One lysine on a target loop meets both chains of the starting antibody Fv, flanked by aromatic rings and acidic side chains. It belongs to a PemK/MazF family toxin of a type II toxin-antitoxin system from Thomasclavelia ramosa. Every structure and outcome here comes from computation, not experiment.

The target, possibly one domain of the protein: MNIKRGEVYYINIENKTNHIQNGHRPYLIVSNNKCNEYSPTLLAVALTTKLKRLEMPTHVEINDLKVKSMALCEQIFTVSRDDICDENYMGTISNKTLHKINIALIESLGIID

The starting Fv: VH: QVQLVQSGAEVKKPGESVKVSCKASGYTFNPLFLHWVRQAPGQGLEWMGWIFVPEDITQYNEKFKGRVTITADKSTSTAYMELSSLRSEDTAVYYCAREVYTSLYWGQGTTVTVSS VL: DIQMTQSPSSLSASVGDRVTITCKASQNIGEDFAWYQQKPGKAPKLLISSTSSSVSGVPSRFSGSGSGTDFTLTISSLQPEDFATYFCQQDYSLPATFGQGTKVEIK

The two are predicted to dock like this:
């Protein structure tokens, strides 16, 4: 399976806290493509269809999916390759949107350079 | 592999409604995106709309605005398409189609005939 | 809406012929494009995804090419089971739209 950065999958991630997105939700793959090709684990950010607090620098509106969404770049998850399949695919975001995601990830991770 | 099984053929009169079902079979899958596409005799494919089943979000082709309703029952993995105010030009084969990655996988089709 | 225009609308060919079908989009759609085969009384079957990506179970004689607005399906050596109608589809924006179809007939 050839998973790429910028692809969105509907994945179930179990979490015991109610502060973090939980359950069966869309996730945007943000790990680099070398990782995506070989690693049993990938990095993803949660998406939501509830477009609240768009002014937050870690939130990115996504208009280039079939379902209008917002990425929550402060909610970064490790996902298993085994949870990703063609049946769970929701779409791929544009390079323009992915650039905005990169900026939000830098903000979320506190990277100052 | 998930199969889509549609309800049987229907004969209708102008002004009536038709409701076609599309059931996804298989233990492990509910469809994420399900499309409805029709094909009039000797004609091409015409997209009617889609549903994103997990959140019950729909979009419709503006051509059918006000006449088409797409719904889903998550518990039975069954989608429905209802077309109201039928006209003779609505005579067609109606397909449901499930998205898998960038591909569509089609049900067997449901023939709807609208005649006076 | 994005219009998808196929050429030709029909063609006659013999077994072993090389067949080329084209599809033109009314605007740039990148590579969000697929080809389908439909036999009479049957649902469409996917042949080529993402413009040129091979599909499991589809013979290698089917190939796709193009980008942007101009797309091509090629059947390198037509077989008896390939006599069917072929449709292109864009998945770039809603509504998803299809070409009018190209009927490939035996001659």
């Amino acid at each position: 399976m050839n998973i790429k950065r910028g692809e969105v999958y509907y994945i179930n991630i179990e979490n015991k806290t109610n502060h973090i997105q939980n359950g069966h939700r869309p996730y945007l793959i943000v790990s680099n493509n070398k990782c995506n090709e070989y690693s049993p684990t990938l990095l993803a950010v949660a998406l939501t269809t509830k477009l609240k607090r768009l002014e937050m620098p870690t939130h990115v509106e996504i208009n280039d999916l079939k379902v209008k969404s917002m990425a929550l770049c402060e909610q970064i998850f490790t996902v298993s390759r085994d949870d990703i399949c063609d049946e769970n695919y929701m779409g791929t975001i544009s390079n323009k949107t992915l650039h905005k995601i990169n900026i939000a990830l830098i903000e979320s991770l506190g990277i100052i350079d | 592999q998930v199969q889509l099984v549609q309800s049987g053929a229907e004969v209708k009169k102008p002004g009536e409604s038709v409701k076609v079902s599309c059931k996804a079979s298989g233990y492990t899958f509910n469809p994420l995106f399900l499309h409805w596409v029709r094909q009039a005799p000797g004609q091409g494919l015409e997209w009617m709309g889609w549903i994103f089943v997990p959140e019950d979000i729909t979009q419709y082709n503006e051509k059918f605005k006000g006449r088409v309703t797409i719904t889903a029952d998550k518990s039975t993995s069954t989608a429905y398409m209802e077309l109201s105010s039928l006209r003779s030009e609505d005579t067609a084969v109606y397909y449901c189609a499930r998205e898998v990655y960038t591909s569509l996988y089609w049900g067997q089709g449901t023939t709807v005939t609208v005649s006076s | 809406d994005i219009q998808m225009t196929q050429s030709p609308s029909s063609l006659s060919a013999s077994v072993g012929d090389r067949v080329t079908i084209t599809c033109k989009a009314s605007q740039n759609i990148g590579e969000d494009f697929a080809w389908y085969q439909q036999k009479p009384g049957k649902a469409p079957k996917l042949l080529i995804s993402s413009t040129s990506s091979s599909v499991s179970g589809v013979p290698s004689r089917f190939s796709g090419s193009g980008s942007g607005t101009d797309f091509t399906l090629t059947i390198s050596s037509l077989q008896p089971e390939d006599f069917a109608t072929y449709f292109c589809q864009q998945d770039y924006s809603l509504p998803a739209t299809f070409g009018q179809g190209t009927k490939v007939e035996i001659k």

Numbering runs sequentially along each chain. Binder residues carry VH or VL, and unprefixed residues are the target's. The lysine is K66. Each round is built on and compared with the baseline, the best design so far.

What happens with VH L32I, F33L and Y101F together? They are predicted to be very harmful. In the baseline, VH L32 rests on Y10 and N88, VH F33 covers K66, V67 and M90, and VH Y101 hydrogen-bonds to E7. Phenylalanine lacks the hydroxyl for that bond, but the variant has no reliable placement, so the blame cannot be divided.

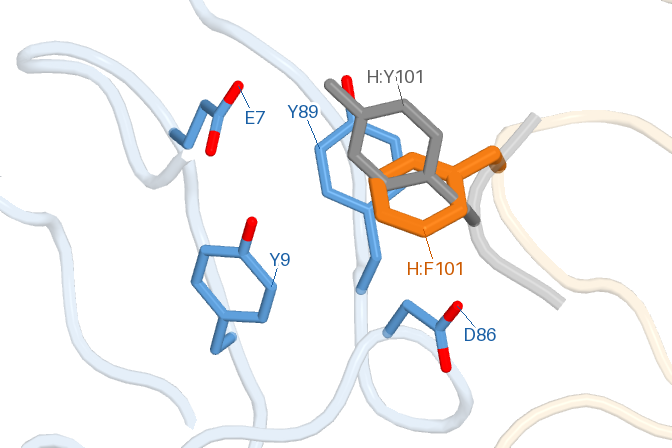
VH Y101F beside E7, Y9, D86 and Y89, with the old side chain gray, the new one orange and target residues blue. Each close-up shows one of several predicted models, with close polar atoms joined by dashes; the text follows the consensus of the predictions, so the two can differ.

How do VH V100P and VL D91Y fare? The pair underperforms badly in silico, with no dependable binding mode. VH V100 lies against D86 and E87, and VL D91 forms a salt bridge with K66. Proline could distort CDR-H3, while tyrosine gives up the charge.

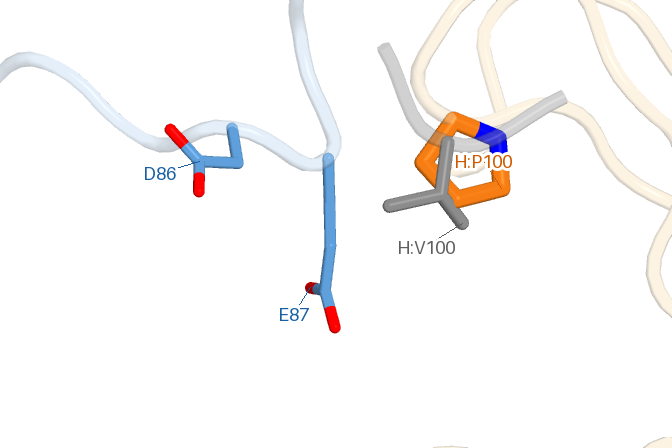
VH V100P with D86 and E87.

What about VH F52L, P54M and Y101W? This set is expected to reduce affinity sharply, and its position on the target is uncertain. VH F52 spans Y10, V67 and M90, with VH P54 also against Y10. Leucine offers less surface, methionine loosens CDR-H2, and tryptophan drops the hydroxyl facing E7. Any of these could matter.

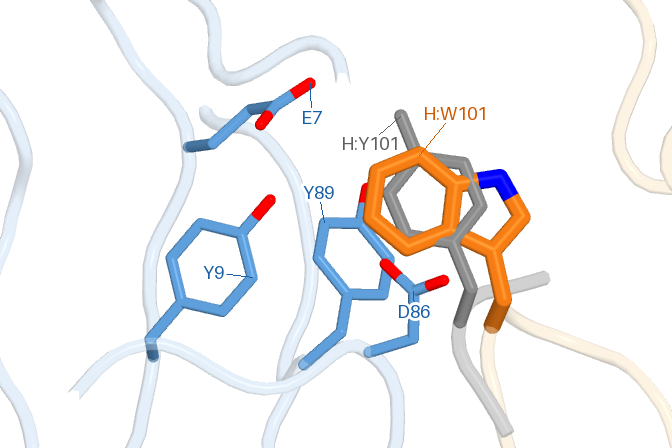
VH Y101W with E7, Y9, D86 and Y89.

What does VH L32P do alone? It is predicted to impair binding severely. The leucine touches Y10 and N88, whereas the variant finds no convincing fit. A second proline directly after VH P31 may force CDR-H1 into an unsuitable shape.

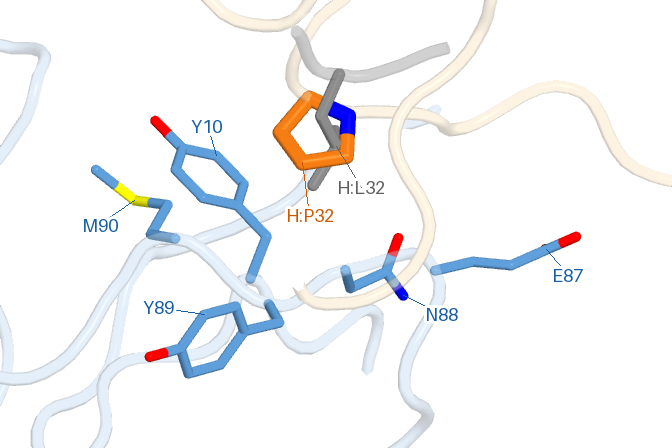
VH L32P near Y10, E87, N88, Y89 and M90.

And VH F33L and Y101F with VL D91G? Predicted binding suffers greatly, and no trustworthy complex emerges. The substitutions remove a ring and an acid from around K66, plus the hydroxyl that meets E7. Their separate costs are unknown.

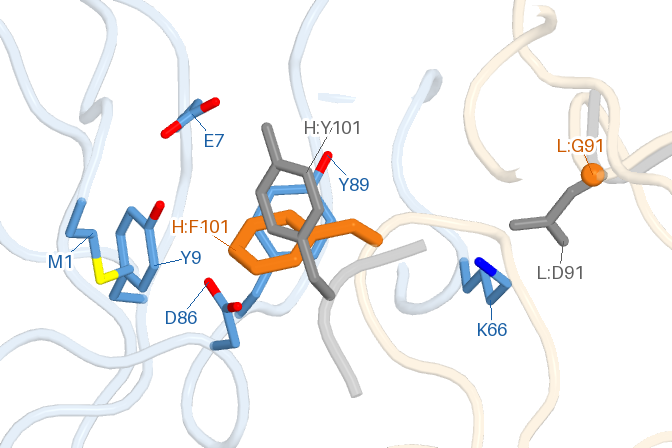
VH Y101F and VL D91G, overlaid on the baseline pose, with E7, K66, D86 and Y89.

Does VH E55N change anything? It is predicted to be harmful. Asparagine keeps the hydrogen bond to T49 but loses glutamate's packing against it, and VH V100 loses contact with E87. The longer side chain may suit this edge of the site better, though its charge could also count.

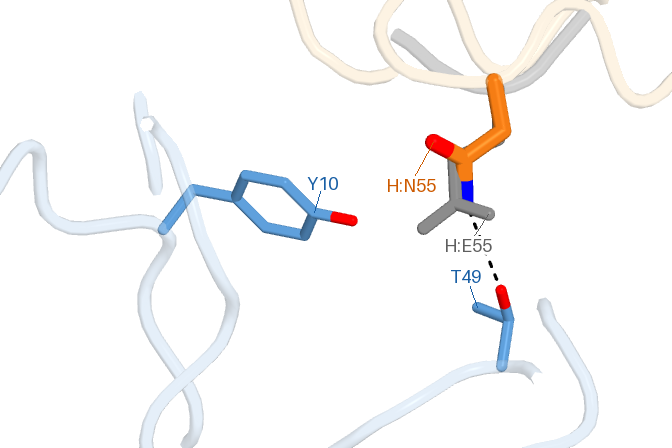
VH E55N beside Y10 and T49.

What comes of VH F33L, E99W and V100R? The trio underperforms by a wide margin in silico and cannot be placed with confidence. VH E99 loses the charge behind its salt bridge to K66, and VH F33 loses its ring. Arginine might suit the acidic D86 and E87, but so much new bulk could crowd CDR-H3.

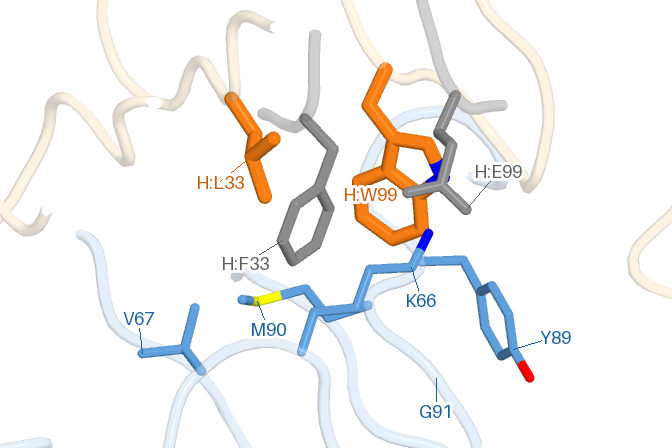
VH F33L and E99W with K66, V67, Y89 and M90.

How does VH F52E compare? A steep drop in affinity is expected, with no settled pose. The phenylalanine sits on Y10, V67 and M90, a largely nonpolar patch where a carboxylate would probably shed water without gaining a charged partner.

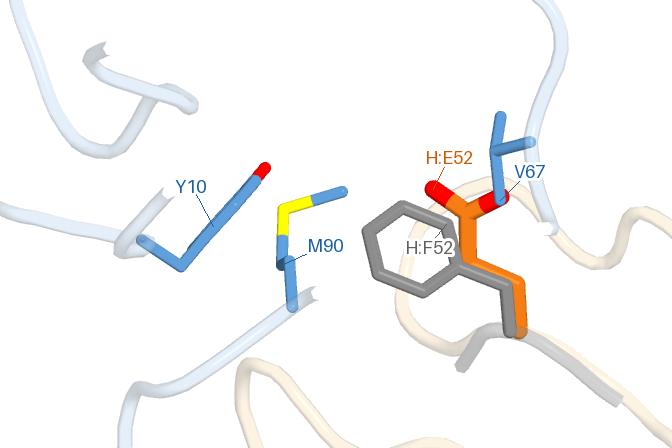
VH F52E, overlaid on the baseline pose, with Y10, V67 and M90.

Where do VH F52V, E55S and Y101L lead? They are predicted to impair binding heavily, leaving the pose unresolved. All three side chains shrink, plausibly pulling away from the Y10 patch, T49 and E7, respectively. The starting design remains the baseline.

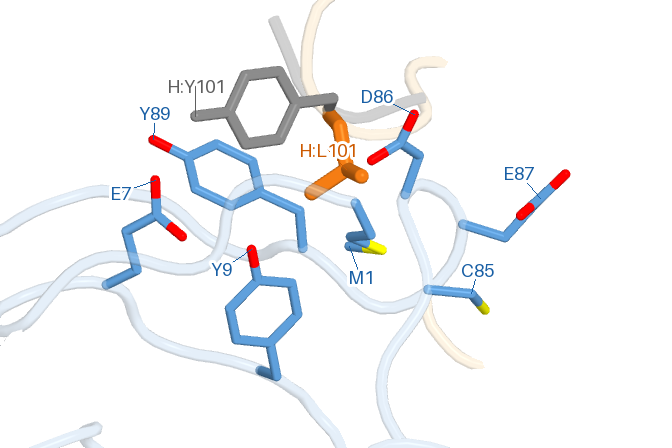
VH Y101L, overlaid on the baseline pose, with E7, Y9, D86 and Y89.

What is the effect of VH P31S and Y101R? Together they are predicted to improve binding. Neither residue at VH 31 makes a lasting contact. The tyrosine hydrogen-bonds to E7 and the D86 backbone, whereas arginine forms salt bridges with E7 and D86, hydrogen-bonds to Y9, and still lies against D86 and Y89. Charge pairing is the likely explanation, although serine may contribute through loop shape. Both enter the baseline.

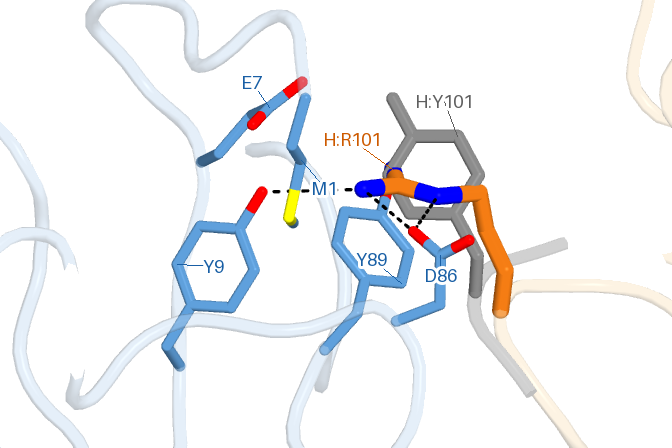
VH Y101R with E7, Y9, D86 and Y89.

What does VH T102H bring? It outperforms the baseline in silico and is kept. Threonine only grazes Y89 at this stage, and histidine brushes both Y89 and K66. Such faint contacts do little to explain the gain.

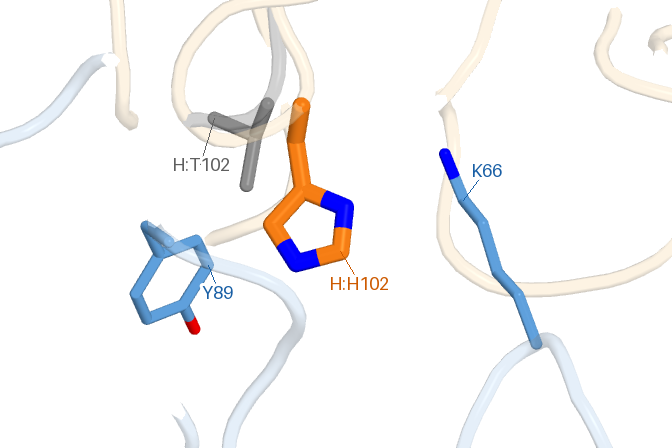
VH T102H beside K66 and Y89.

How do VH L32T, F52W and E99Q play out? They are expected to enhance affinity, and all are carried forward. Tryptophan keeps Y10, V67 and M90 and also reaches P26, suggesting room for a larger ring. Threonine gives up leucine's packing on Y10, N88 and M90, barely reaching E87. Glutamine trades the K66 salt bridge for glancing contacts.

Elsewhere, VH S31 settles against Y10, VH I57 meets T49, and VH R98 forms a salt bridge with E87, while VH W50 leaves V67. No single substitution can claim the improvement.

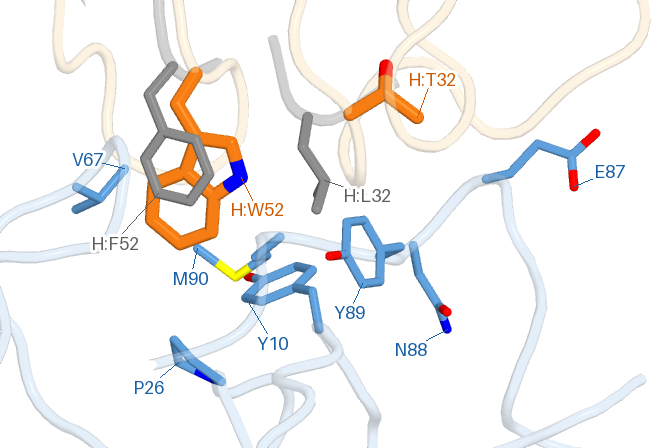
VH F52W and L32T with Y10, P26, V67, E87 and M90.

What follows from VH S31G, Q99M and R101K? The combination is predicted to be harmful. Lysine reproduces arginine's contacts, including the salt bridges to E7 and D86. Glycine only skims Y10 where serine presses on it, and methionine loses glutamine's light touch on Y89. These small differences leave the cause unclear.

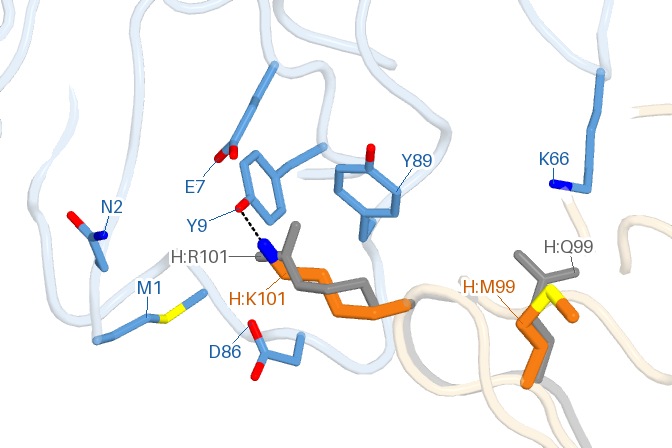
VH R101K and Q99M with E7, Y9, K66, D86 and Y89.

How does the design respond to VH F33H and R101H? Predicted affinity falls sharply, and no credible pose remains. One histidine brings polarity to the ring covering V67 and M90. The other, shorter than arginine and mostly neutral, probably cannot sustain the salt bridges to E7 and D86.

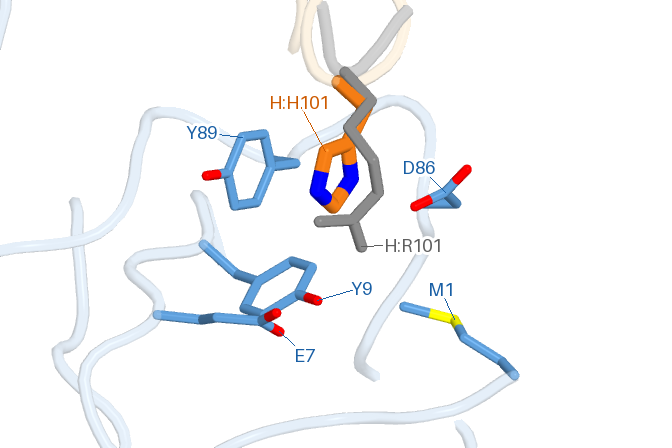
VH R101H with E7, Y9, D86 and Y89.

What about VH N30L, Q99D and R101Y? They underperform drastically in silico, with no clear placement. VH N30 only brushes Y10, and VH Q99 lightly touches K66, E87 and Y89. Restoring tyrosine removes the positive charge facing E7 and D86, while aspartate adds a negative one near E87. Both could work against this acidic surface.

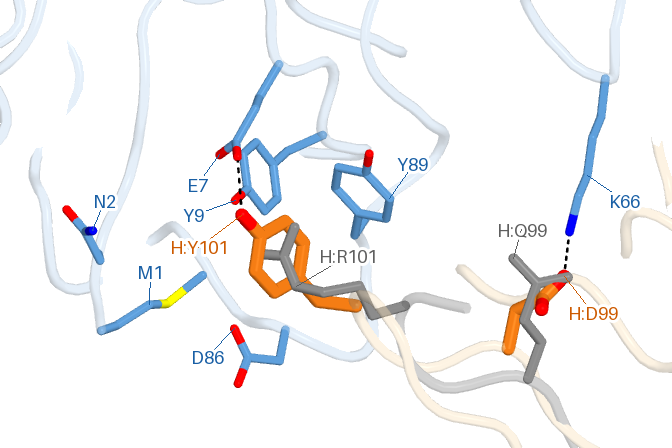
VH R101Y and Q99D with E7, K66, D86 and Y89.

The best design overall is the round 12 baseline, carrying VH P31S, L32T, F52W, E99Q, Y101R and T102H. It is predicted to bind far better than the start, with a confidently modelled interface in which VH H102 packs against Y89 and hydrogen-bonds to it.

Its sequence: VH: QVQLVQSGAEVKKPGESVKVSCKASGYTFNSTFLHWVRQAPGQGLEWMGWIWVPEDITQYNEKFKGRVTITADKSTSTAYMELSSLRSEDTAVYYCARQVRHSLYWGQGTTVTVSS VL: DIQMTQSPSSLSASVGDRVTITCKASQNIGEDFAWYQQKPGKAPKLLISSTSSSVSGVPSRFSGSGSGTDFTLTISSLQPEDFATYFCQQDYSLPATFGQGTKVEIK

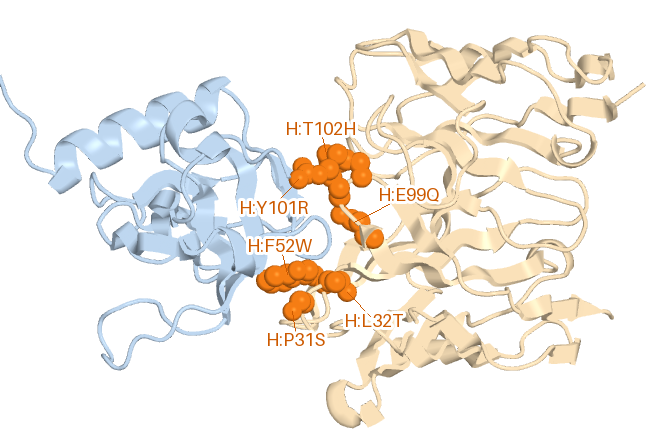
The whole final complex, with the target pale blue, the binder pale orange and side chains that differ from the start as orange spheres.

For this target, the predictions favor positive charge from CDR-H3 against the acidic residues: arginine at VH 101 for E7 and D86, and VH R98 for E87. They favor a large aromatic at VH 52 over Y10, P26, V67 and M90, histidine at VH 102 beside Y89, and glutamate over asparagine at VH 55 beside T49. Around K66, the best design retains the rings of VH F33 and W50 and the acid of VL D91, but does without the acid at VH 99.

The models argue against an acid at VH 52 and proline at VH 32. Shrinking VH 52, replacing VH F33 or VL D91, and dropping the charge at VH 101 also look risky, though each was tried only alongside other substitutions.